# Nanobody swaps against a Rhodospirillales lysozyme inhibitor domain protein

The surface this nanobody covers combines a helical stretch with a neighbouring patch of β-strands. It belongs to a C-type lysozyme inhibitor domain-containing protein from Rhodospirillales. All structures and binding outcomes here are computed, and none is measured.

Target sequence: MKILFFTFSFLFFISTVKAGSVDGRAILCKSSKQIDQDNPWRGYFFEKGQVFSLHIHGYDTIKLKLGNYSYGGGTKYIVWGRYRQTLDRKTLKLNDATCSLSSKDKIKTFLNQIITRAKIENKL

Starting nanobody: QVQLVESGGGSVQAGGSLRLSCAASGQLAVQYAMGWFRQAPGKEREGVAALRGILDNTYYADSVKGRFTVSLDNAKNTVYLQMNSLKPEDTALYYCAAFKNFMEVRLEPSEVAYWGQGTQVTVSA

This is the structural model for those sequences.
């Protein structure tokens, strides 16, 4: 009796994690602002109802927890943070940045490749 | 300013292989969508393949899918086109390209910001 309950719970957990959730998704964004032109890249990924960012600082990829996300405009937006960062789910525009779908691992690898090239080019 | 220099072109019999190289300078290739176009005599320049670093995959024209592979060596700042199972219709001048828009890649000449000078590939029957 107890063994069947644990097995049943395990199967249901697997089934419900994937359906309709933005969790597990990620975007790579490029800022169009001139002040950002030397470091325009920022990744975002969604896990457990929260938004995380990835960005380059020095020779490191920094992960920040940005807080819970919510939905705006019915199905249109994902919104987070004190200043209500607003992602258009159709266009993948995050405020004035243009974004494209990716994965957390691909974004980390992309940012690390930029760091690796910078280490080759820089003297310090 | 991105400068692109192709190499690796030449003559090969049908069924053979060639690898083209595109050395980029002035900017980091990983931060561009990079690709290859080709132009046969009397024809318009057409897209062949492209990639966005290792992010979000590669793009191929239908005529080369399964035979050609585009890749990036980030340490050398160099993009490659591996061409296998070559056919006479692959004969063309091959151009390396850096695209204007990293976020949306289309294999169209109008989407290219920087061109290389081209390298000739000739495939004999």
């Amino acid at each position: 009796m107890k063994i069947l309950f644990f097995t049943f719970s395990f199967l249901f957990f697997i089934s419900t994690v994937k359906a309709g959730s933005v969790d597990g998704r990620a975007i790579l964004c490029k800022s169009s602002k001139q002040i950002d032109q030397d470091n325009p890249w920022r990744g975002y990924f969604f896990e457990k109802g929260q938004v995380f960012s990835l960005h380059i600082h020095g020779y490191d990829t920094i992960k920040l927890k940005l807080g819970n996300y919510s939905y705006g405009g019915g199905t249109k937006y994902i919104v987070w943070g004190r200043y209500r960062q607003t992602l258009d789910r159709k266009t993948l525009k995050l405020n004035d940045a243009t974004c494209s779908l990716s994965s957390k691992d691909k974004i980390k690898t992309f940012l690390n490749q930029i760091i690796t090239r910078a280490k080759i080019e820089n003297k310090l | 300013q991105v400068q692109l220099v192709e190499s690796g072109g030449g003559s090969v019999q049908a069924g053979g292989s060639l690898r083209l190289s595109c050395a980029a300078s002035g900017q980091l290739a990983v931060q561009y969508a990079m690709g290859w176009f080709r132009q046969a005599p009397g024809k318009e320049r057409e897209g062949v393949a492209a990639l966005r670093g290792i992010l979000d995959n590669t793009y191929y024209a239908d005529s080369v899918k399964g035979r050609f592979t585009v890749s990036l060596d980030n340490a050398k700042n160099t993009v490659y086109l591996q061409m296998n199972s070559l056919k006479p219709e692959d004969t063309a001048l091959y151009y390396c390209a850096a695209f204007k828009n990293f976020m949306e890649v289309r294999l169209e000449p109008s989407e290219v910001a920087y061109w290389g000078q081209g390298t000739q590939v000739t495939v004999s029957a």

Residues are numbered sequentially along each chain, with no antibody numbering scheme. The target's helical stretch runs from K106 to E121, and its strand patch comprises L28, C29, K30, W41, T98, C99 and S100. Every swap is in the binder. Each mutant is built on and compared with the reference, the best design so far.

## 1. Q31→T

Binder Q31, in CDR1, hydrogen-bonds to target W41 and lies against W41 and I114. The mutant is predicted to bind worse and is not kept. It has no reliable pose, but threonine may be too short to make glutamine's hydrogen bond.

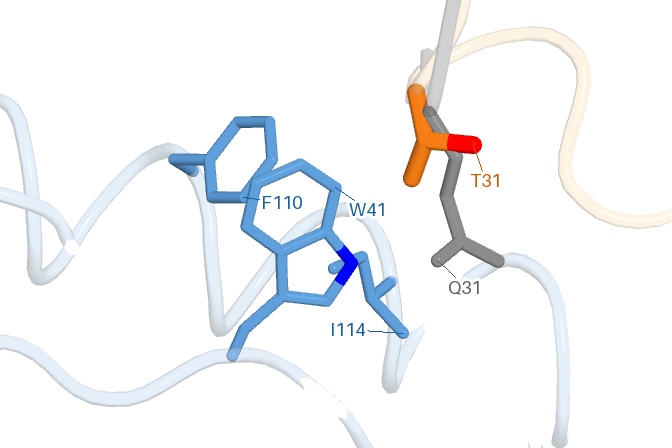
Q31→T near target W41, F110 and I114, with the old side chain gray, the new one orange and target residues blue. These views use one predicted model apiece and draw its polar contacts as dashes; the discussion ignores those that don't recur across predictions.

## 2. R52→F + I54→V

In CDR2, R52 hydrogen-bonds to target S100, while I54 rests on target T109 and Q113. The pair underperforms in silico and is dropped. Its placement is uncertain. Phenylalanine cannot make that hydrogen bond and valine offers less packing surface, so either could be responsible.

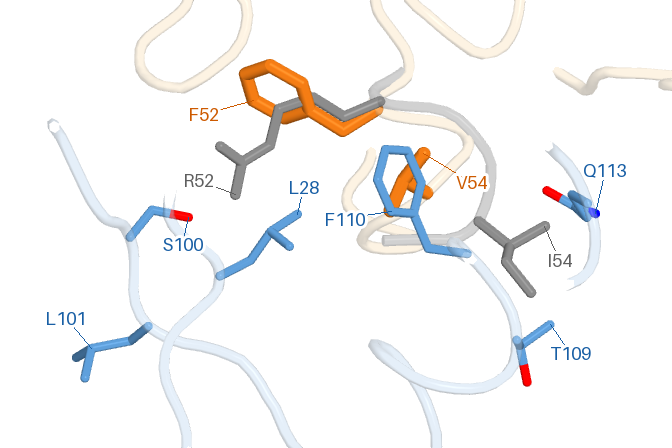
R52→F + I54→V laid onto the reference pose, near target S100, T109 and Q113.

## 3. V30→S + M103→G

CDR1's V30 contacts target F110, Q113 and I114. CDR3's M103 spans the target's strand patch, touching L28, C29, K30, W41, T98 and C99. Predicted binding is far weaker, so the reference stands. No dependable pose emerges. Both swaps remove nonpolar surface, and their effects cannot be separated here.

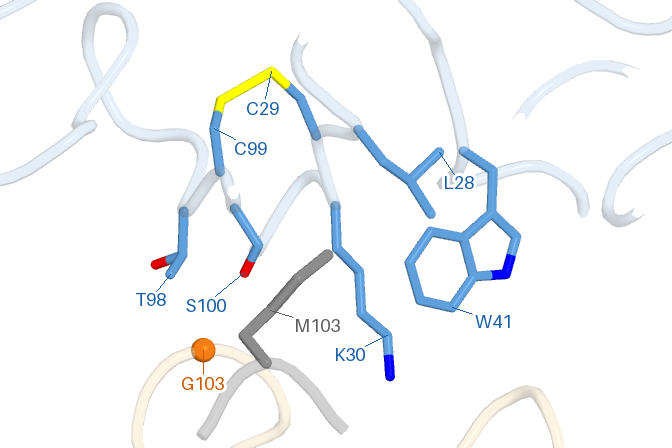
M103→G beside the target strands, including L28, W41 and C99.

## 4. L28→I + M103→V

Binder L28, in CDR1, leans on target R117, and M103 covers the strand patch. This mutant ranks far worse and is set aside. The model cannot place it with confidence. Short, β-branched valine may lack methionine's reach, though the swap at 28 could also contribute.

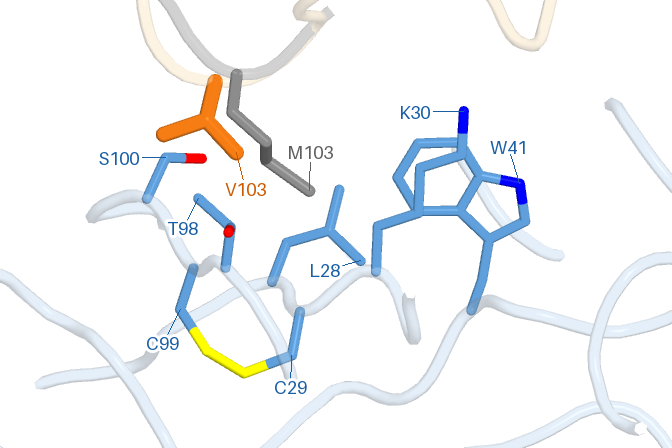
M103→V facing target L28, K30, W41 and T98.

## 5. L28→I + M103→F

The same binder residues change, L28 against target R117 and M103 against the strands. The mutant is predicted to bind better and becomes the reference, carrying both swaps forward.

F103 keeps methionine's partners and adds target S100. Binder I28 makes no consistent contact, while binder Q27 gains a hydrogen bond to the backbone of target I114. Only position 103 differs from mutant 4, so phenylalanine is clearly favored over valine, probably because its ring covers more of the patch. Neither swap alone can be credited with the gain over the start.

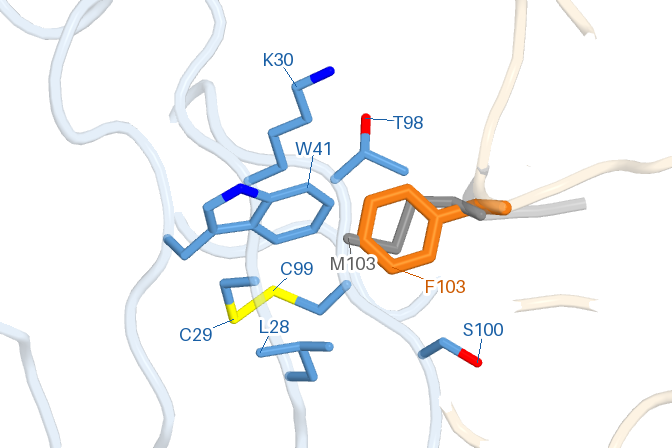
M103→F with target strand residues including L28, W41, C99 and S100.

## 6. Q31→R + F103→L

Binder Q31 hydrogen-bonds to target W41 and touches I114, while F103 lies across the strand patch. Together the swaps are expected to reduce affinity sharply, and neither is kept. With no trustworthy pose, the cause is open: arginine may fit poorly beside W41, or leucine may cover too little of the strands.

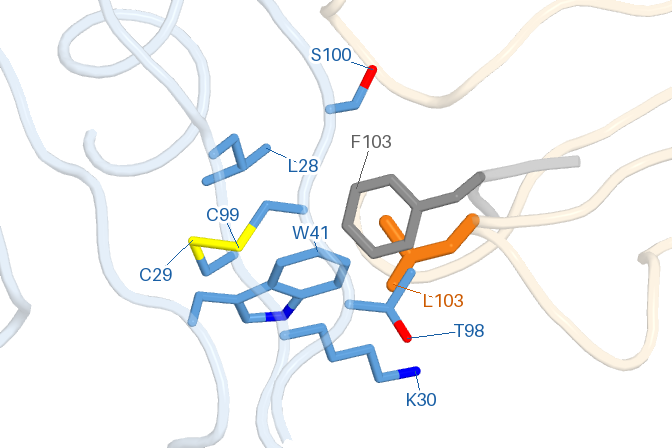
F103→L laid onto the reference pose, by target K30, W41 and S100.

## 7. V30→S + E111→D

Binder V30 now contacts target Q113, I114 and R117, whereas CDR3's E111 has no lasting contact with the target. The mutant underperforms badly in silico and is discarded. Its pose is unresolved. Losing valine's packing is the more direct explanation, but an effect of D111 on the loop's shape cannot be excluded.

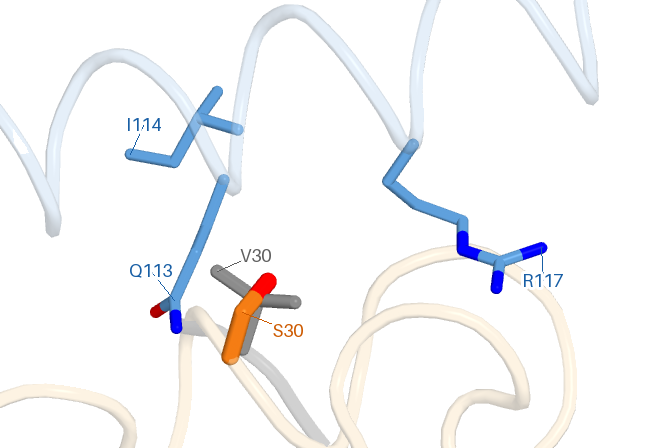
V30→S laid onto the reference pose, near target Q113, I114 and R117.

## 8. V30→S + F103→G

Binder V30 sits on the target helix and F103 on the strands. The combination ranks far worse, leaving the reference unchanged. Again there is no credible pose. As in mutant 3, stripping nonpolar contact from both parts of the site probably leaves too little to hold the binder.

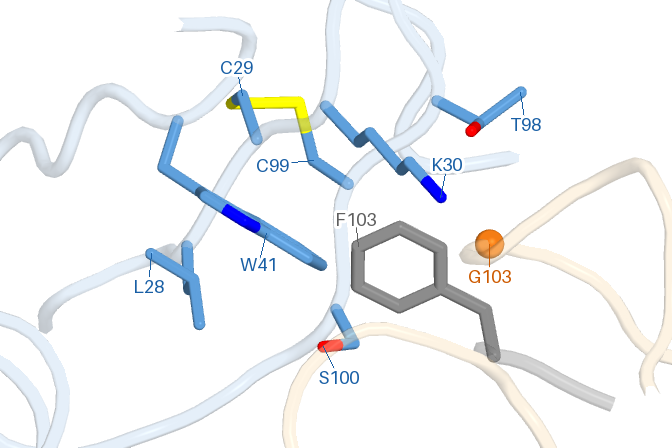
F103→G opposite target L28, W41, T98 and S100.

## 9. I28→Y

Binder I28 has no persistent partner on the target. With tyrosine there, predicted binding is far stronger, and this mutant becomes the reference.

Y28 lies against target I114, R117, A118 and E121. Its large ring probably reaches helical surface that isoleucine leaves uncovered. Other binder contacts adjust: V30 exchanges target I114 for F110, and framework N74 gains packing against target R117. Binder Q27 loses its hydrogen bond to I114 and its contact with R117, a cost the tyrosine apparently outweighs.

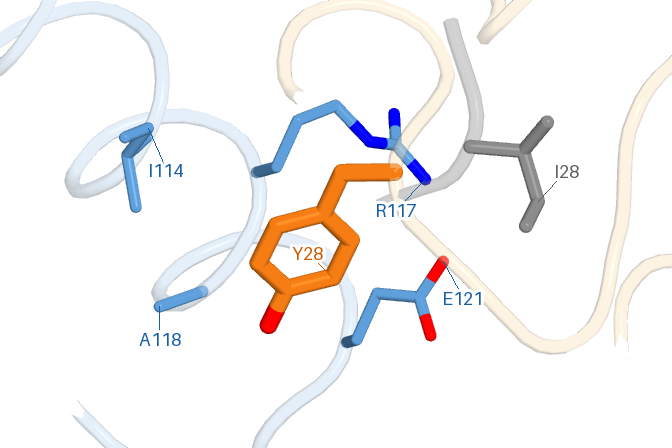
I28→Y alongside target I114, R117, A118 and E121.

## 10. F103→L

Binder F103 touches target L28, C29, K30, W41 and T98 through S100. On its own, this swap is predicted to bind far worse, so phenylalanine stays. No convincing pose is found. Hydrophobicity alone seems insufficient: a flat ring, or methionine's long flexible chain, may spread over the strands in a way branched leucine cannot.

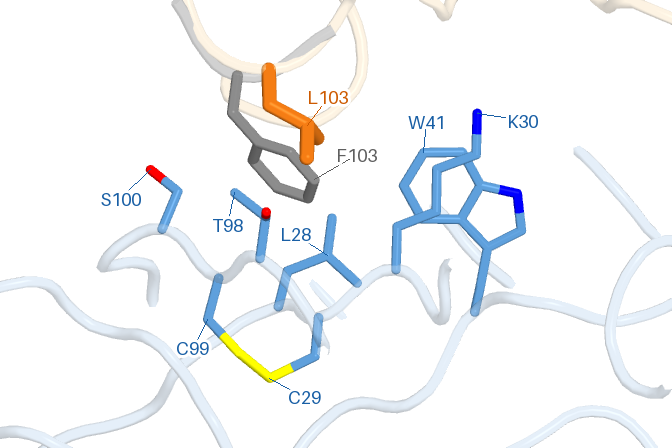
F103→L laid onto the reference pose, with target L28, C29, W41 and C99.

## 11. Y28→F

Binder Y28 meets target I114, R117, A118 and E121. Removing its hydroxyl is expected to reduce affinity, and tyrosine is retained. F28 touches the same residues, so the contacts do not explain the difference. The hydroxyl may suit the charged surroundings of R117 and E121, although no hydrogen bond to them is seen.

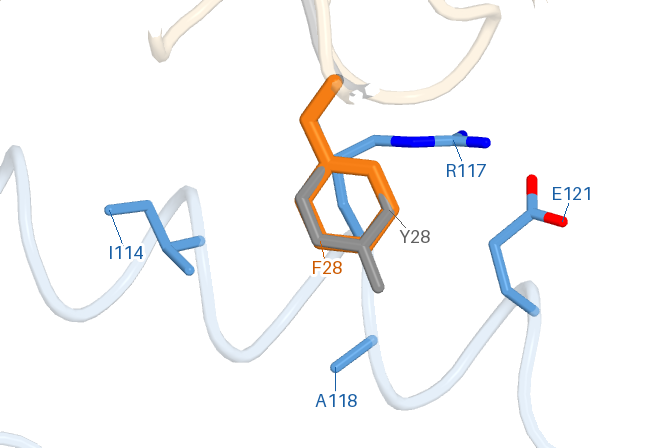
Y28→F next to target I114, R117, A118 and E121.

## 12. I54→L

Binder I54 nestles against target T109, F110 and Q113. The leucine mutant ranks worse and is not adopted. L54 only grazes Q113. Since the two side chains are isomers, shape is the likely cause, with isoleucine's branching better matched to this part of the helix.

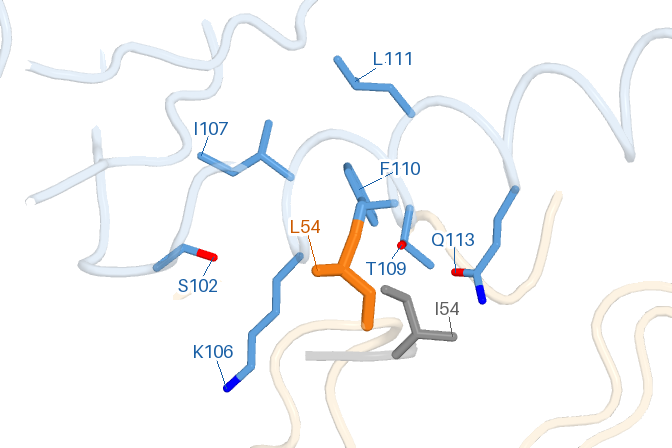
I54→L by the target helix, including T109, F110 and Q113.

## 13. L55→S + F103→N

CDR2's L55 only brushes target L28, S102 and K106, while F103 covers the strand patch. Predicted binding is much weaker, and the reference holds. The mutant cannot be placed reliably. Small, polar asparagine is the likelier cause, given the earlier results at 103, but S55 is not tested separately.

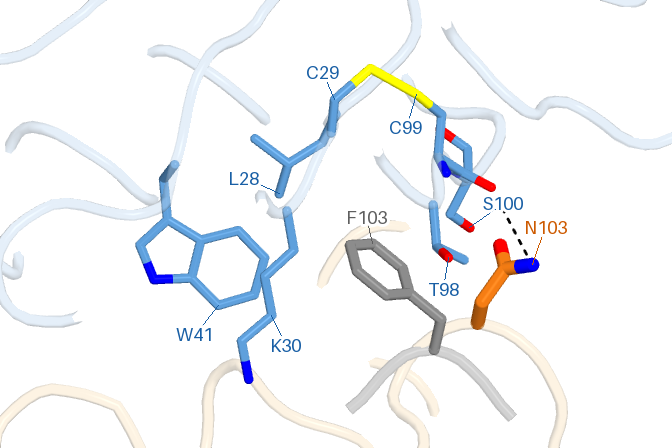
F103→N against target L28, K30, W41 and T98.

## 14. V30→S

In this reference, binder V30 rests on target F110 and Q113. Serine alone underperforms by a wide margin in silico, so valine remains.

S30 makes only glancing contact with target R117. Binder Y28 also leaves target I114, R117 and A118 for Q37 and D38, hydrogen-bonding to D38. Valine therefore seems to seat CDR1 on the helix, and its loss may have contributed to the results of mutants 3, 7 and 8.

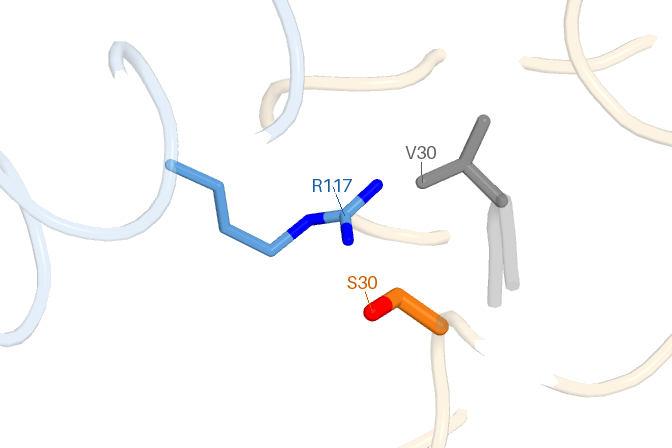
V30→S near target R117, with the old binder laid onto the new pose.

## 15. I54→L + D56→A

In CDR2, I54 contacts target T109, F110 and Q113, and D56 forms a salt bridge with target K106. The mutant is predicted to bind far worse and is not kept. Its pose is uncertain. The drop exceeds that of I54→L alone, suggesting an added cost from alanine, which cannot pair with the lysine.

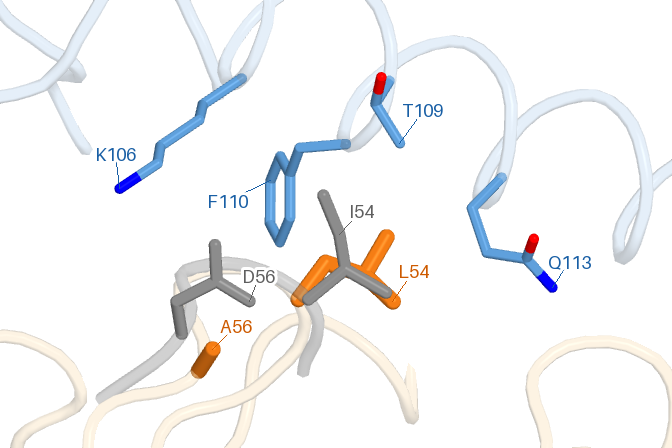
I54→L + D56→A with target K106, T109, F110 and Q113.

## The resulting design

The best design is mutant 9, which differs from the start by L28→Y + M103→F. It ranks far better than the starting nanobody, and its predicted interface is moderately confident.

Final nanobody: QVQLVESGGGSVQAGGSLRLSCAASGQYAVQYAMGWFRQAPGKEREGVAALRGILDNTYYADSVKGRFTVSLDNAKNTVYLQMNSLKPEDTALYYCAAFKNFFEVRLEPSEVAYWGQGTQVTVSA

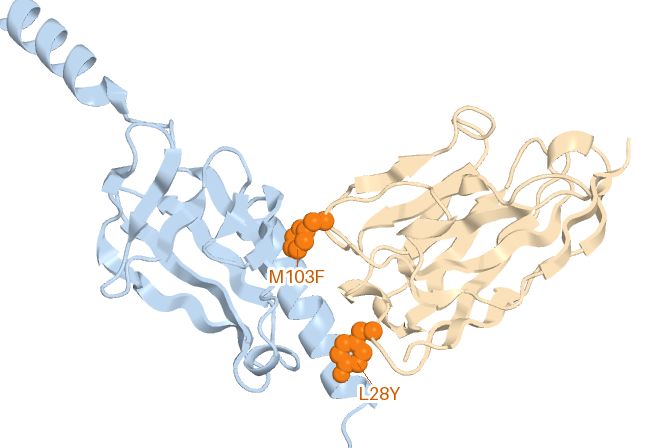
The final complex, with the target pale blue, the binder pale orange and side chains that differ from the start as orange spheres.

## What this target wants

The predictions favor an aromatic side chain on each part of the site. Binder position 103 suits phenylalanine across the target strands, with methionine workable. Position 28 suits tyrosine against target I114, R117, A118 and E121, ahead of both phenylalanine and isoleucine.

Along the target helix, they favor nonpolar, β-branched binder residues: valine at 30 and isoleucine at 54. They also support glutamine at 31 for its hydrogen bond to target W41 and, less directly, aspartate at 56 opposite target K106. Binder F102 contacts target W41 and F110, and framework N74, A75 and N77 engage target Q113 or R117, but these positions remain untested.

The clearest swaps to avoid are serine at 30 and leucine or valine at 103, with milder predicted penalties for threonine at 31 and leucine at 54. Glycine and asparagine at 103 also look unfavorable, though they appear only alongside other swaps.